# A nanobody on the N-terminal helices of a plant importin

D7 is the only acidic residue in the part of the target described here. Around it lies a mostly apolar surface: A6, A10, V11 and L14 on its own helix, F3 in the loop before it, and P28, A29, A32 and A35 further along. K17 adds a positive charge at one edge. The target is an importin N-terminal domain-containing protein from Euphyllophyta, and the binder is a nanobody. No experiment was done: the structures and the effects on binding all come from computation.

Residues are numbered sequentially along each chain.

Target: MAFSSADLLAVCGLLEKALSQDESLRKPAESALTAGENNPGFCSLLLEIMASKDINVNSSARWLASVYLKNNINHCWRVRRDSPVTDEEKSYVRNKLLDLIREENSQIAVQLALVICKIARFDYPKEW

Starting binder: EVQLVESGGGLVQAGGSLRLSCVASGIDISTIALAWYRQPPGNERDWVATIWGSRTFYADSVKGRFTVSRDNAKNTLYLQMNSLEPEDTATYYCWDGKDGIWGQGTLVTVSS

This is the structural model for those sequences.
Amino acid sequence: MAFSSADLLAVCGLLEKALSQDESLRKPAESALTAGENNPGFCSLLLEIMASKDINVNSSARWLASVYLKNNINHCWRVRRDSPVTDEEKSYVRNKLLDLIREENSQIAVQLALVICKIARFDYPKEW
Amino acid sequence: EVQLVESGGGLVQAGGSLRLSCVASGIDISTIALAWYRQPPGNERDWVATIWGSRTFYADSVKGRFTVSRDNAKNTLYLQMNSLEPEDTATYYCWDGKDGIWGQGTLVTVSS
Repeated sequence: MAFSSADLLAVCGLLEKALSQDESLRKPAESALTAGENNPGFCSLLLEIMASKDINVNSSARWLASVYLKNNINHCWRVRRDSPVTDEEKSYVRNKLLDLIREENSQIAVQLALVICKIARFDYPKEW
Repeated sequence: EVQLVESGGGLVQAGGSLRLSCVASGIDISTIALAWYRQPPGNERDWVATIWGSRTFYADSVKGRFTVSRDNAKNTLYLQMNSLEPEDTATYYCWDGKDGIWGQGTLVTVSS
């Protein structure tokens, strides 16, 4: 994994601020999240937040993590010389998503399905 | 109560350097995202740099010239600004990504 528990806590805080209807809280958080988009391991970090069973991570933050994850896949999943997502991380993400297929929260379950569909457009059938 | 206090601003000639400090109280900075923003005269507040964990991120306009860092023992965020240009003239603010708190700002003026 290319992230620490401190990274996870920091990004959870950003996601909570990015949900605010107050622009003075939301806009800075959105900028910070976008700045992290090309960082190695960001995909895995978002997935870990999305999949979190910690009661202190609210479902709206989990949902927003899924939105950022879908966007990250759209921008970064293709093979490029400077791609921030390695083959090892792609394999980790694909396997983790399959482990999560039994998600009980219906909003999160929908987001899991959409993430799976996004990855499948790139990787199915050769890699997945 | 969370407070952020910036310092280190001033007048500097183009090509010069400054180091800004942001001292935090009431919050442990080691596990939160922190950022620098700047507001040029008559303009909106623009993102400059962010730090979370050991990771740093920069706006394209400052990459290679500015470095964000922190000292967890001093609970202080820094912005080292090198090769300053007149376009860097702004009030610089630090921002706390956990509580959404801003500092009061510190003015940087870069003369040509």

## The starting interface

In the starting model, CDR2 covered the D7 side. The binder's W52 lay against D7, A10, V11, L14, A32, G36 and F42, R55 formed a salt bridge with D7, and F57 rested on A35, G36 and N39. In CDR3, W95 covered L14, P28 and A29, while the backbone of K98 hydrogen-bonded to K17. A33 in CDR1 touched L14. The framework residues Y37, W47 and W102 completed the contact around P28, S31 and A35. This design was the first reference.

## CDR2 around D7

Trial 1 combined W52->Y/S54->T/G97->V. With these mutations, the complex was predicted to form far less readily than with the reference. W52 had been the broadest contact in CDR2, whereas S54 and G97 had only grazed the target, near D7 and near L14 and K17. The model gave no reliable placement for the new side chains, so the contacts do not explain the loss, and the three mutations cannot be separated here. The reference stayed the same.

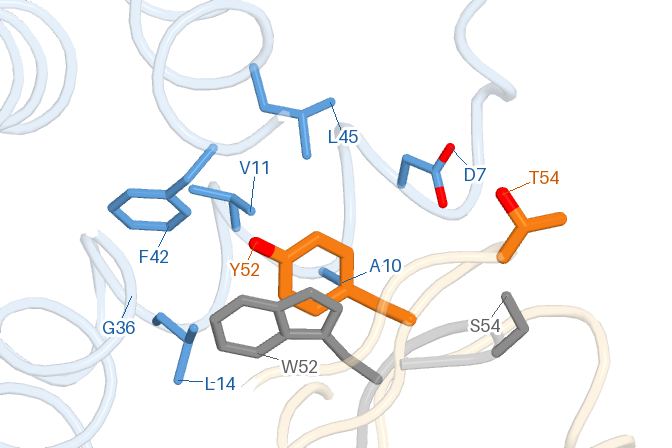
Close-up of W52->Y and S54->T, with the old side chains gray, the new ones orange and target residues D7, A10, V11, L14, G36, F42 and L45 blue. Here and below, any dashes link polar atoms that lie close in one sampled model; a bond that most other predictions lack is treated as absent in the text.

Trial 2 made W52->Y alone. The binder bearing it was predicted to stick to the target far worse than the reference. Tyrosine is aromatic too, but smaller than tryptophan and more polar. In this setting it may have covered less of the apolar surface around V11 and L14, although its position could not be modelled with confidence. The reference was kept.

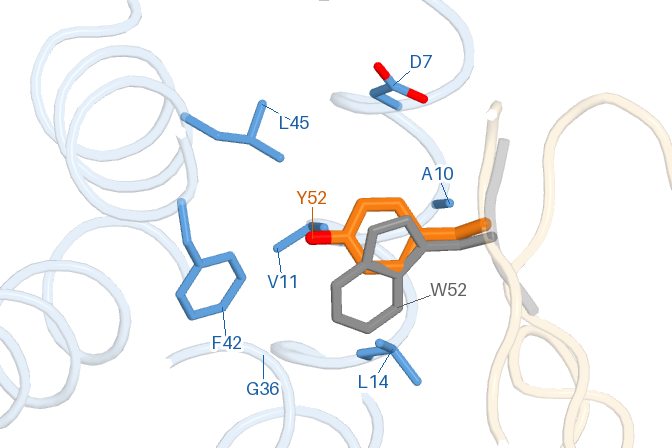
Close-up of W52->Y, with target residues D7, A10, V11, L14, G36, F42 and L45.

Trial 3 made G53->P. The binder with this mutation was predicted to bind more avidly than the reference. G53 had only brushed D7; P53 rested on A6, D7 and A10. Next to it, S54 gained hydrogen bonds to D7 through both its backbone and its side chain, and R55 reached F3. Some contacts were given up, including T31 with L9 and R55 with the backbone of A2. The likely gain was apolar surface where glycine had no side chain. P53 was carried forward in the new reference.

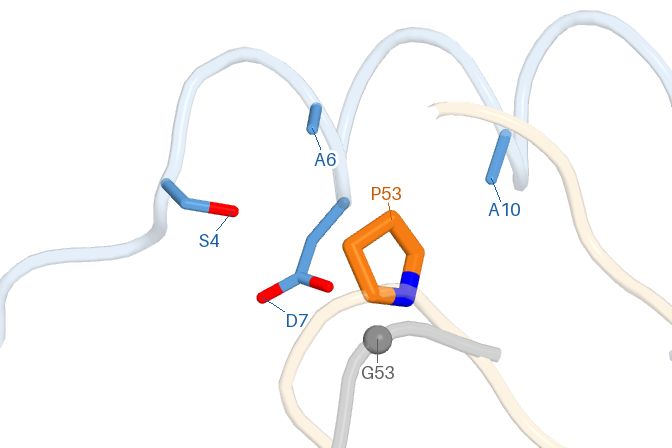
Close-up of G53->P, with target residues S4, A6, D7 and A10.

## CDR3 beside L14 and K17

Trial 4 made G97->V. With it, the complex was predicted to form far less readily than with the reference. V97 did gain contacts, lying against L14 and hydrogen-bonding to K17 through its backbone. Elsewhere, A33 lost L14, P53 lost A10 and F57 lost G36. The added bulk may have disturbed these neighbors, but the contact changes alone do not account for so large a drop. The reference was unchanged.

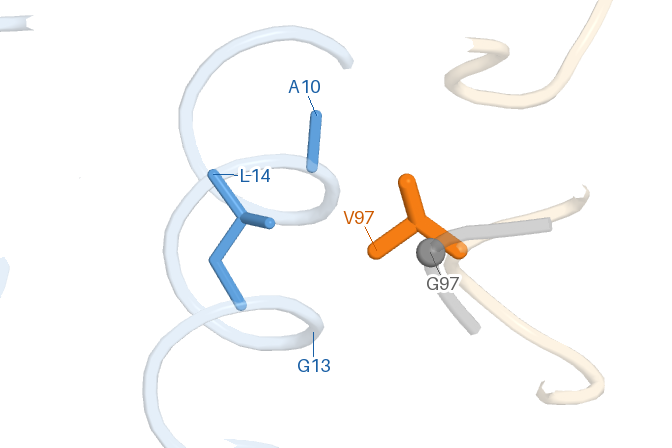
Close-up of G97->V, with target residues A10, G13 and L14.

## CDR2 from F3 to N39

Trial 5 combined S54->T/R55->S/F57->I. The binder bearing them was predicted to stick to the target far worse than the reference. Before the change, S54 held D7, R55 lay on F3 and hydrogen-bonded to the backbone of P40, and F57 covered G36 and N39. None of the replacements could be placed reliably, so neither the cause nor the responsible mutation can be read from the model. The reference stood.

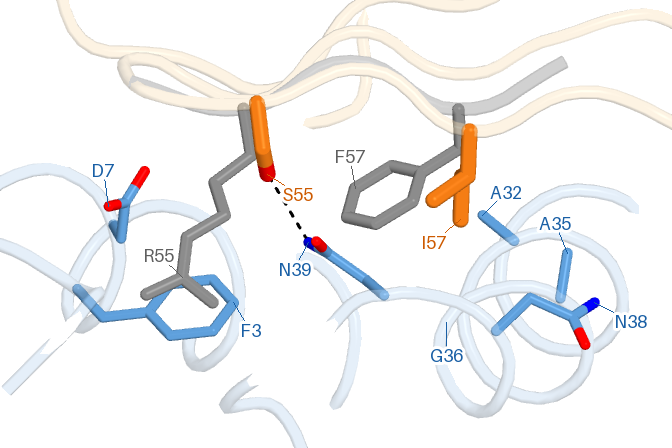
Close-up of R55->S and F57->I, with target residues F3, D7, A32, A35, G36, N38 and N39.

Trial 6 combined T31->R/P53->L/F57->N. The binder with these mutations was predicted to bind far less avidly than the reference. T31 had sat loosely near A6, L9 and A10, P53 had covered A6, D7 and A10, and F57 had covered G36 and N39. No dependable pose emerged for the new residues. One possible reason is that a charge at 31 and a polar side chain at 57 suit this largely apolar surface poorly, but the trial does not isolate either. The reference was retained.

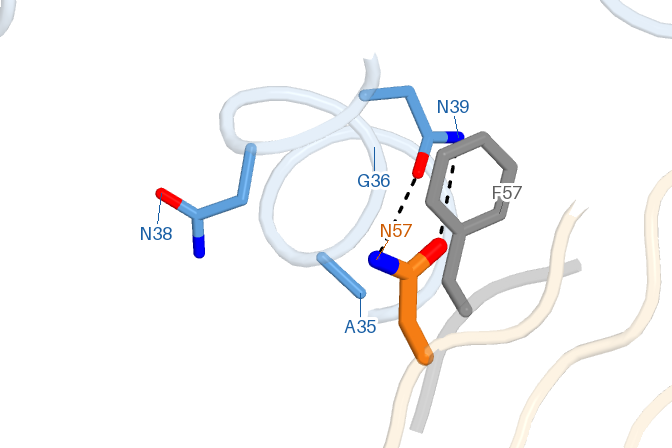
Close-up of F57->N, with target residues A35, G36, N38 and N39.

Trial 7 combined R55->N/F57->L/G100->T. With them, the complex was predicted to form far less readily than with the reference. R55 and F57 had the contacts described above, while G100 in CDR3 had passed close to K17 and L25 without a firm contact. The new side chains had no trustworthy placement, and the shared loss cannot be assigned to any one of them. The reference did not change.

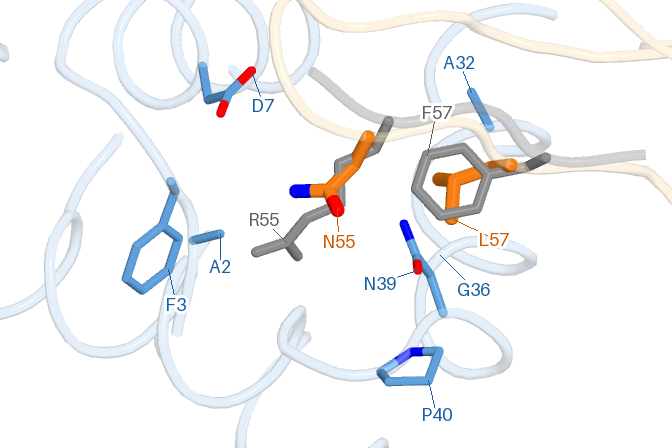
Close-up of R55->N and F57->L, with target residues A2, F3, D7, A32, G36, N39 and P40.

Trial 8 combined W52->Y/R55->S/F57->I. The binder bearing them was predicted to stick to the target better than the reference. W52 had been resting on V11, L14, F42 and L45; Y52 kept V11 and L14 and took up F3 and D7. S55 kept F3 and exchanged the P40 backbone for a hydrogen bond to D7. I57 kept N39, left G36 and added F3 and A35, while S54 gained a hydrogen bond to S4. The smaller side chains may have fitted together more closely around F3 and D7. W52->Y alone had hurt the original design, and R55->S/F57->I had failed alongside S54->T with W52 in place, so the benefit belongs to the combination in this setting. All three mutations entered the new reference.

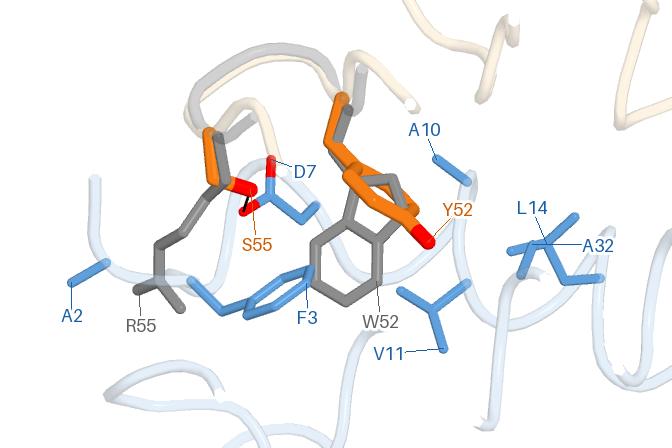
Close-up of W52->Y and R55->S, with target residues A2, F3, D7, A10, V11, L14 and A32.

Trial 9 made P53->L. The binder with this mutation was predicted to bind far less avidly than the reference. P53 had been lying on A6 and D7, and no confident pose was found for L53. Leucine is also apolar, so greasiness alone does not seem to be enough; the compact, rigid proline may simply fit this spot better. P53 stayed in the reference.

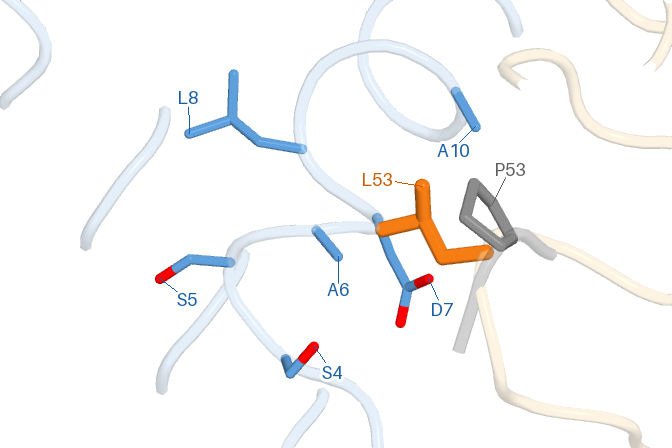
Close-up of P53->L, with the variant laid onto the earlier design's pose and target residues S4, S5, A6, D7, L8 and A10.

Trial 10 combined I29->L/P53->L/K98->D. With them, the complex was predicted to form far less readily than with the reference. I29 had no steady contact with the target, and K98 met K17 through its backbone. P53->L had already been enough for a large loss by itself, so the trial says little about the other two mutations. The reference remained.

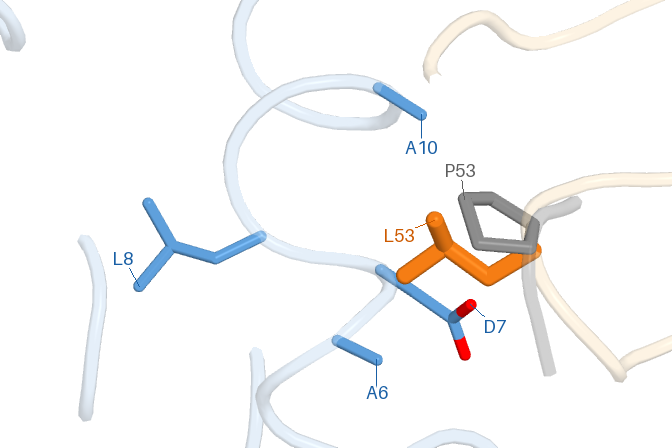
Close-up of P53->L, with the variant laid onto the earlier design's pose and target residues A6, D7, L8 and A10.

## CDR3 from P28 to K17

Trial 11 combined T56->S/W95->F/G97->S. The binder bearing them was predicted to stick to the target far worse than the reference. W95 had covered L14, P28 and A29; T56 had come near M1, and G97 near G13, L14 and K17. Phenylalanine offers less aromatic surface than tryptophan, which may have contributed, but the new poses were uncertain and the mutations were not separated. The reference was kept.

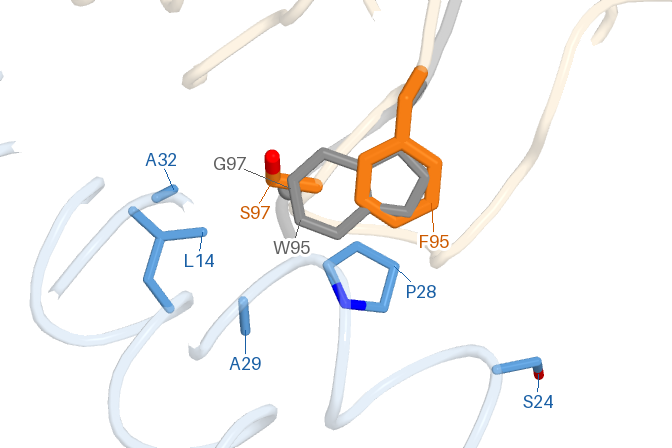
Close-up of W95->F and G97->S, with target residues L14, S24, P28, A29 and A32.

Trial 12 made D99->W. The binder with this mutation was predicted to bind far less avidly than the reference. D99 had been close to K17 and L25 without a firm contact. Tryptophan removes a negative charge near the positive K17 and adds much bulk, and either could have hurt; W99 itself was not placed reliably. D99 stayed.

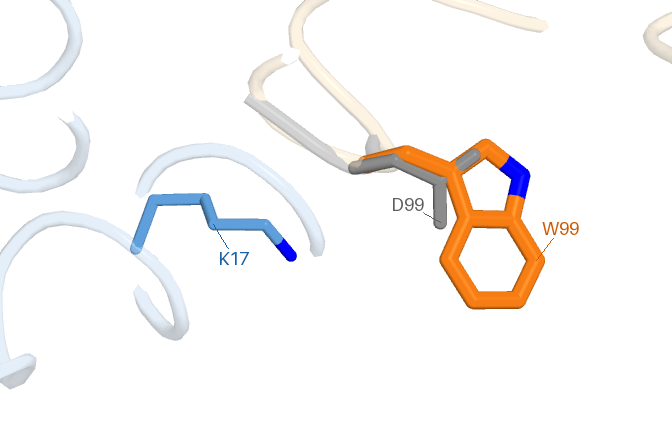
Close-up of D99->W, with target residue K17.

## The center of CDR2

Trial 13 made Y52->Q. With it, the complex was predicted to form far less readily than with the reference. Y52 had rested on F3, D7, V11 and L14. Q52 only skimmed D7, V11, L14 and N39, and S55 exchanged its hydrogen bond to D7 for one to N39. Glutamine is polar and has no aromatic ring, so it probably suits F3, V11 and L14 less well. Y52 was retained.

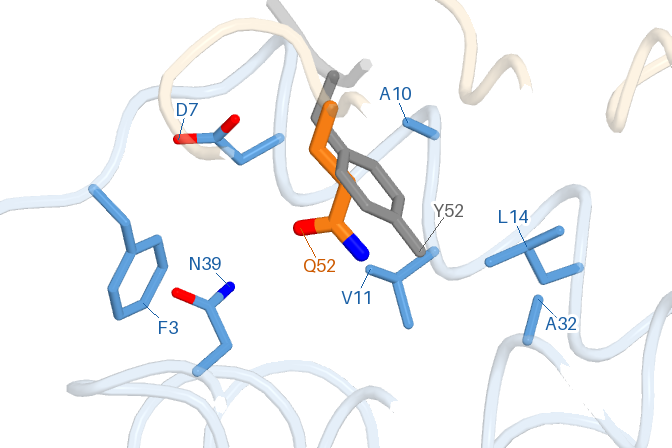
Close-up of Y52->Q, with target residues F3, D7, A10, V11, L14, A32 and N39.

## CDR1 over L14

Trial 14 made A33->M. The binder bearing it was predicted to stick to the target far worse than the reference. A33 had been a small contact on L14. Methionine is much longer and may not have had room there, though its pose was uncertain. A33 remained.

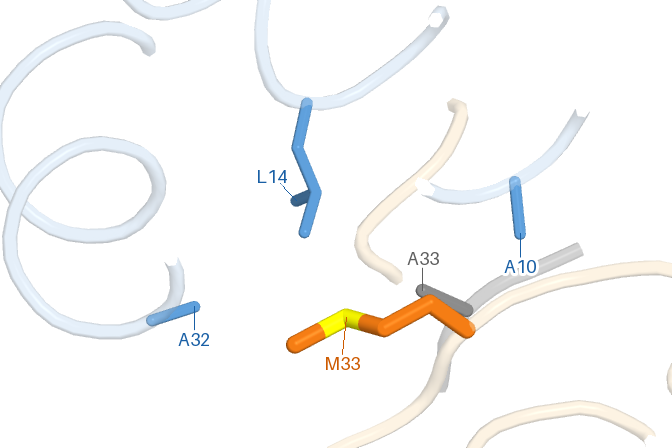
Close-up of A33->M, with target residues A10, L14 and A32.

## CDR1 and CDR2 together

Trial 15 combined T31->S/Y52->F/I57->R. The binder with these mutations was predicted to bind far less avidly than the reference. S31 gained a backbone-to-backbone hydrogen bond with A10, and R57 gained a hydrogen bond to N39 while keeping A35. However, F52 no longer touched D7, R57 no longer touched F3, and S55 lost its hydrogen bond to D7. The weaker hold on D7 may have outweighed the gains, but no single mutation can be blamed. The reference stood.

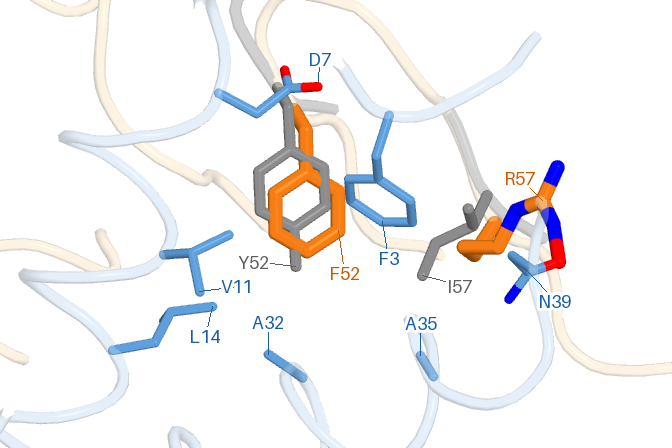
Close-up of Y52->F and I57->R, with target residues F3, D7, V11, L14, A32, A35 and N39.

## CDR2 and CDR3 together

Trial 16 combined S55->D/W95->F/D99->Q. With them, the complex was predicted to form far less readily than with the reference. S55 had rested on F3 and hydrogen-bonded to D7, W95 had covered L14, P28 and A29, and D99 had sat near K17. An aspartate at 55 would put a second negative charge near D7, a plausible source of repulsion. The new poses were unreliable and the mutations were not separated. The reference was unchanged.

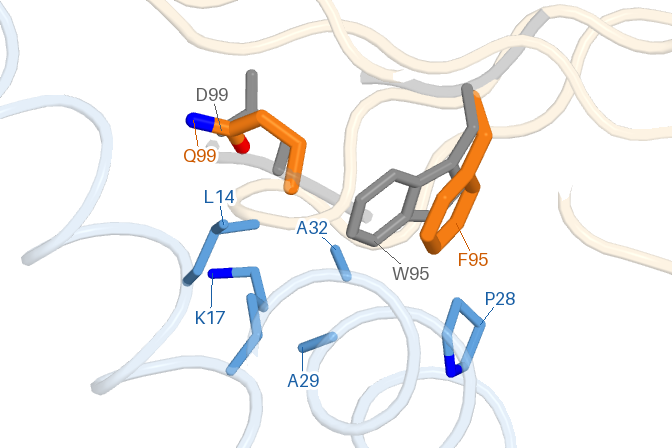
Close-up of W95->F and D99->Q, with the variant laid onto the earlier design's pose and target residues L14, K17, P28, A29 and A32.

## The final design

The best design was the one from trial 8. It differs from the start by W52->Y/G53->P/R55->S/F57->I and was predicted to bind far better than the start, with moderate confidence in its modelled interface.

Final binder: EVQLVESGGGLVQAGGSLRLSCVASGIDISTIALAWYRQPPGNERDWVATIYPSSTIYADSVKGRFTVSRDNAKNTLYLQMNSLEPEDTATYYCWDGKDGIWGQGTLVTVSS

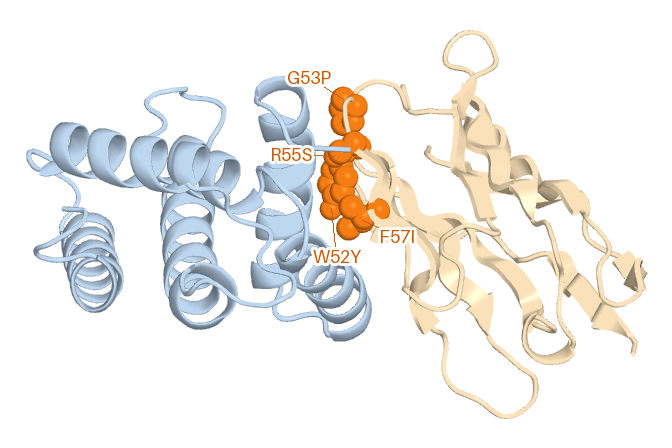
The whole final complex, with the target pale blue, the binder pale orange and the side chains that differ from the start shown as orange spheres.

## What this target wants from a binder

The predictions favor a compact CDR2 around D7 and F3. Position 53 is the clearest case: proline improved on glycine, and leucine alone lost heavily. At 52, an aromatic side chain that also reaches D7 looks best, but tyrosine helped only together with S55 and I57; glutamine fared badly. At 55, a small polar residue that can hydrogen-bond to D7 is favored in that same combination, and an added acid is a risk. S54 also holds D7 and is best left alone, although its threonine variants were never tested singly. At 57, isoleucine worked within the combination, while asparagine, leucine and arginine appeared only in losing groups.

In CDR1, a small A33 suits the space over L14. In CDR3, the predictions favor keeping G97 free of a valine side chain and D99 free of a tryptophan. Keeping W95 over L14, P28 and A29 is sensible, though phenylalanine was tried only alongside other mutations. Y37, W47 and W102 also touch the target, but they were never varied, so their importance remains open.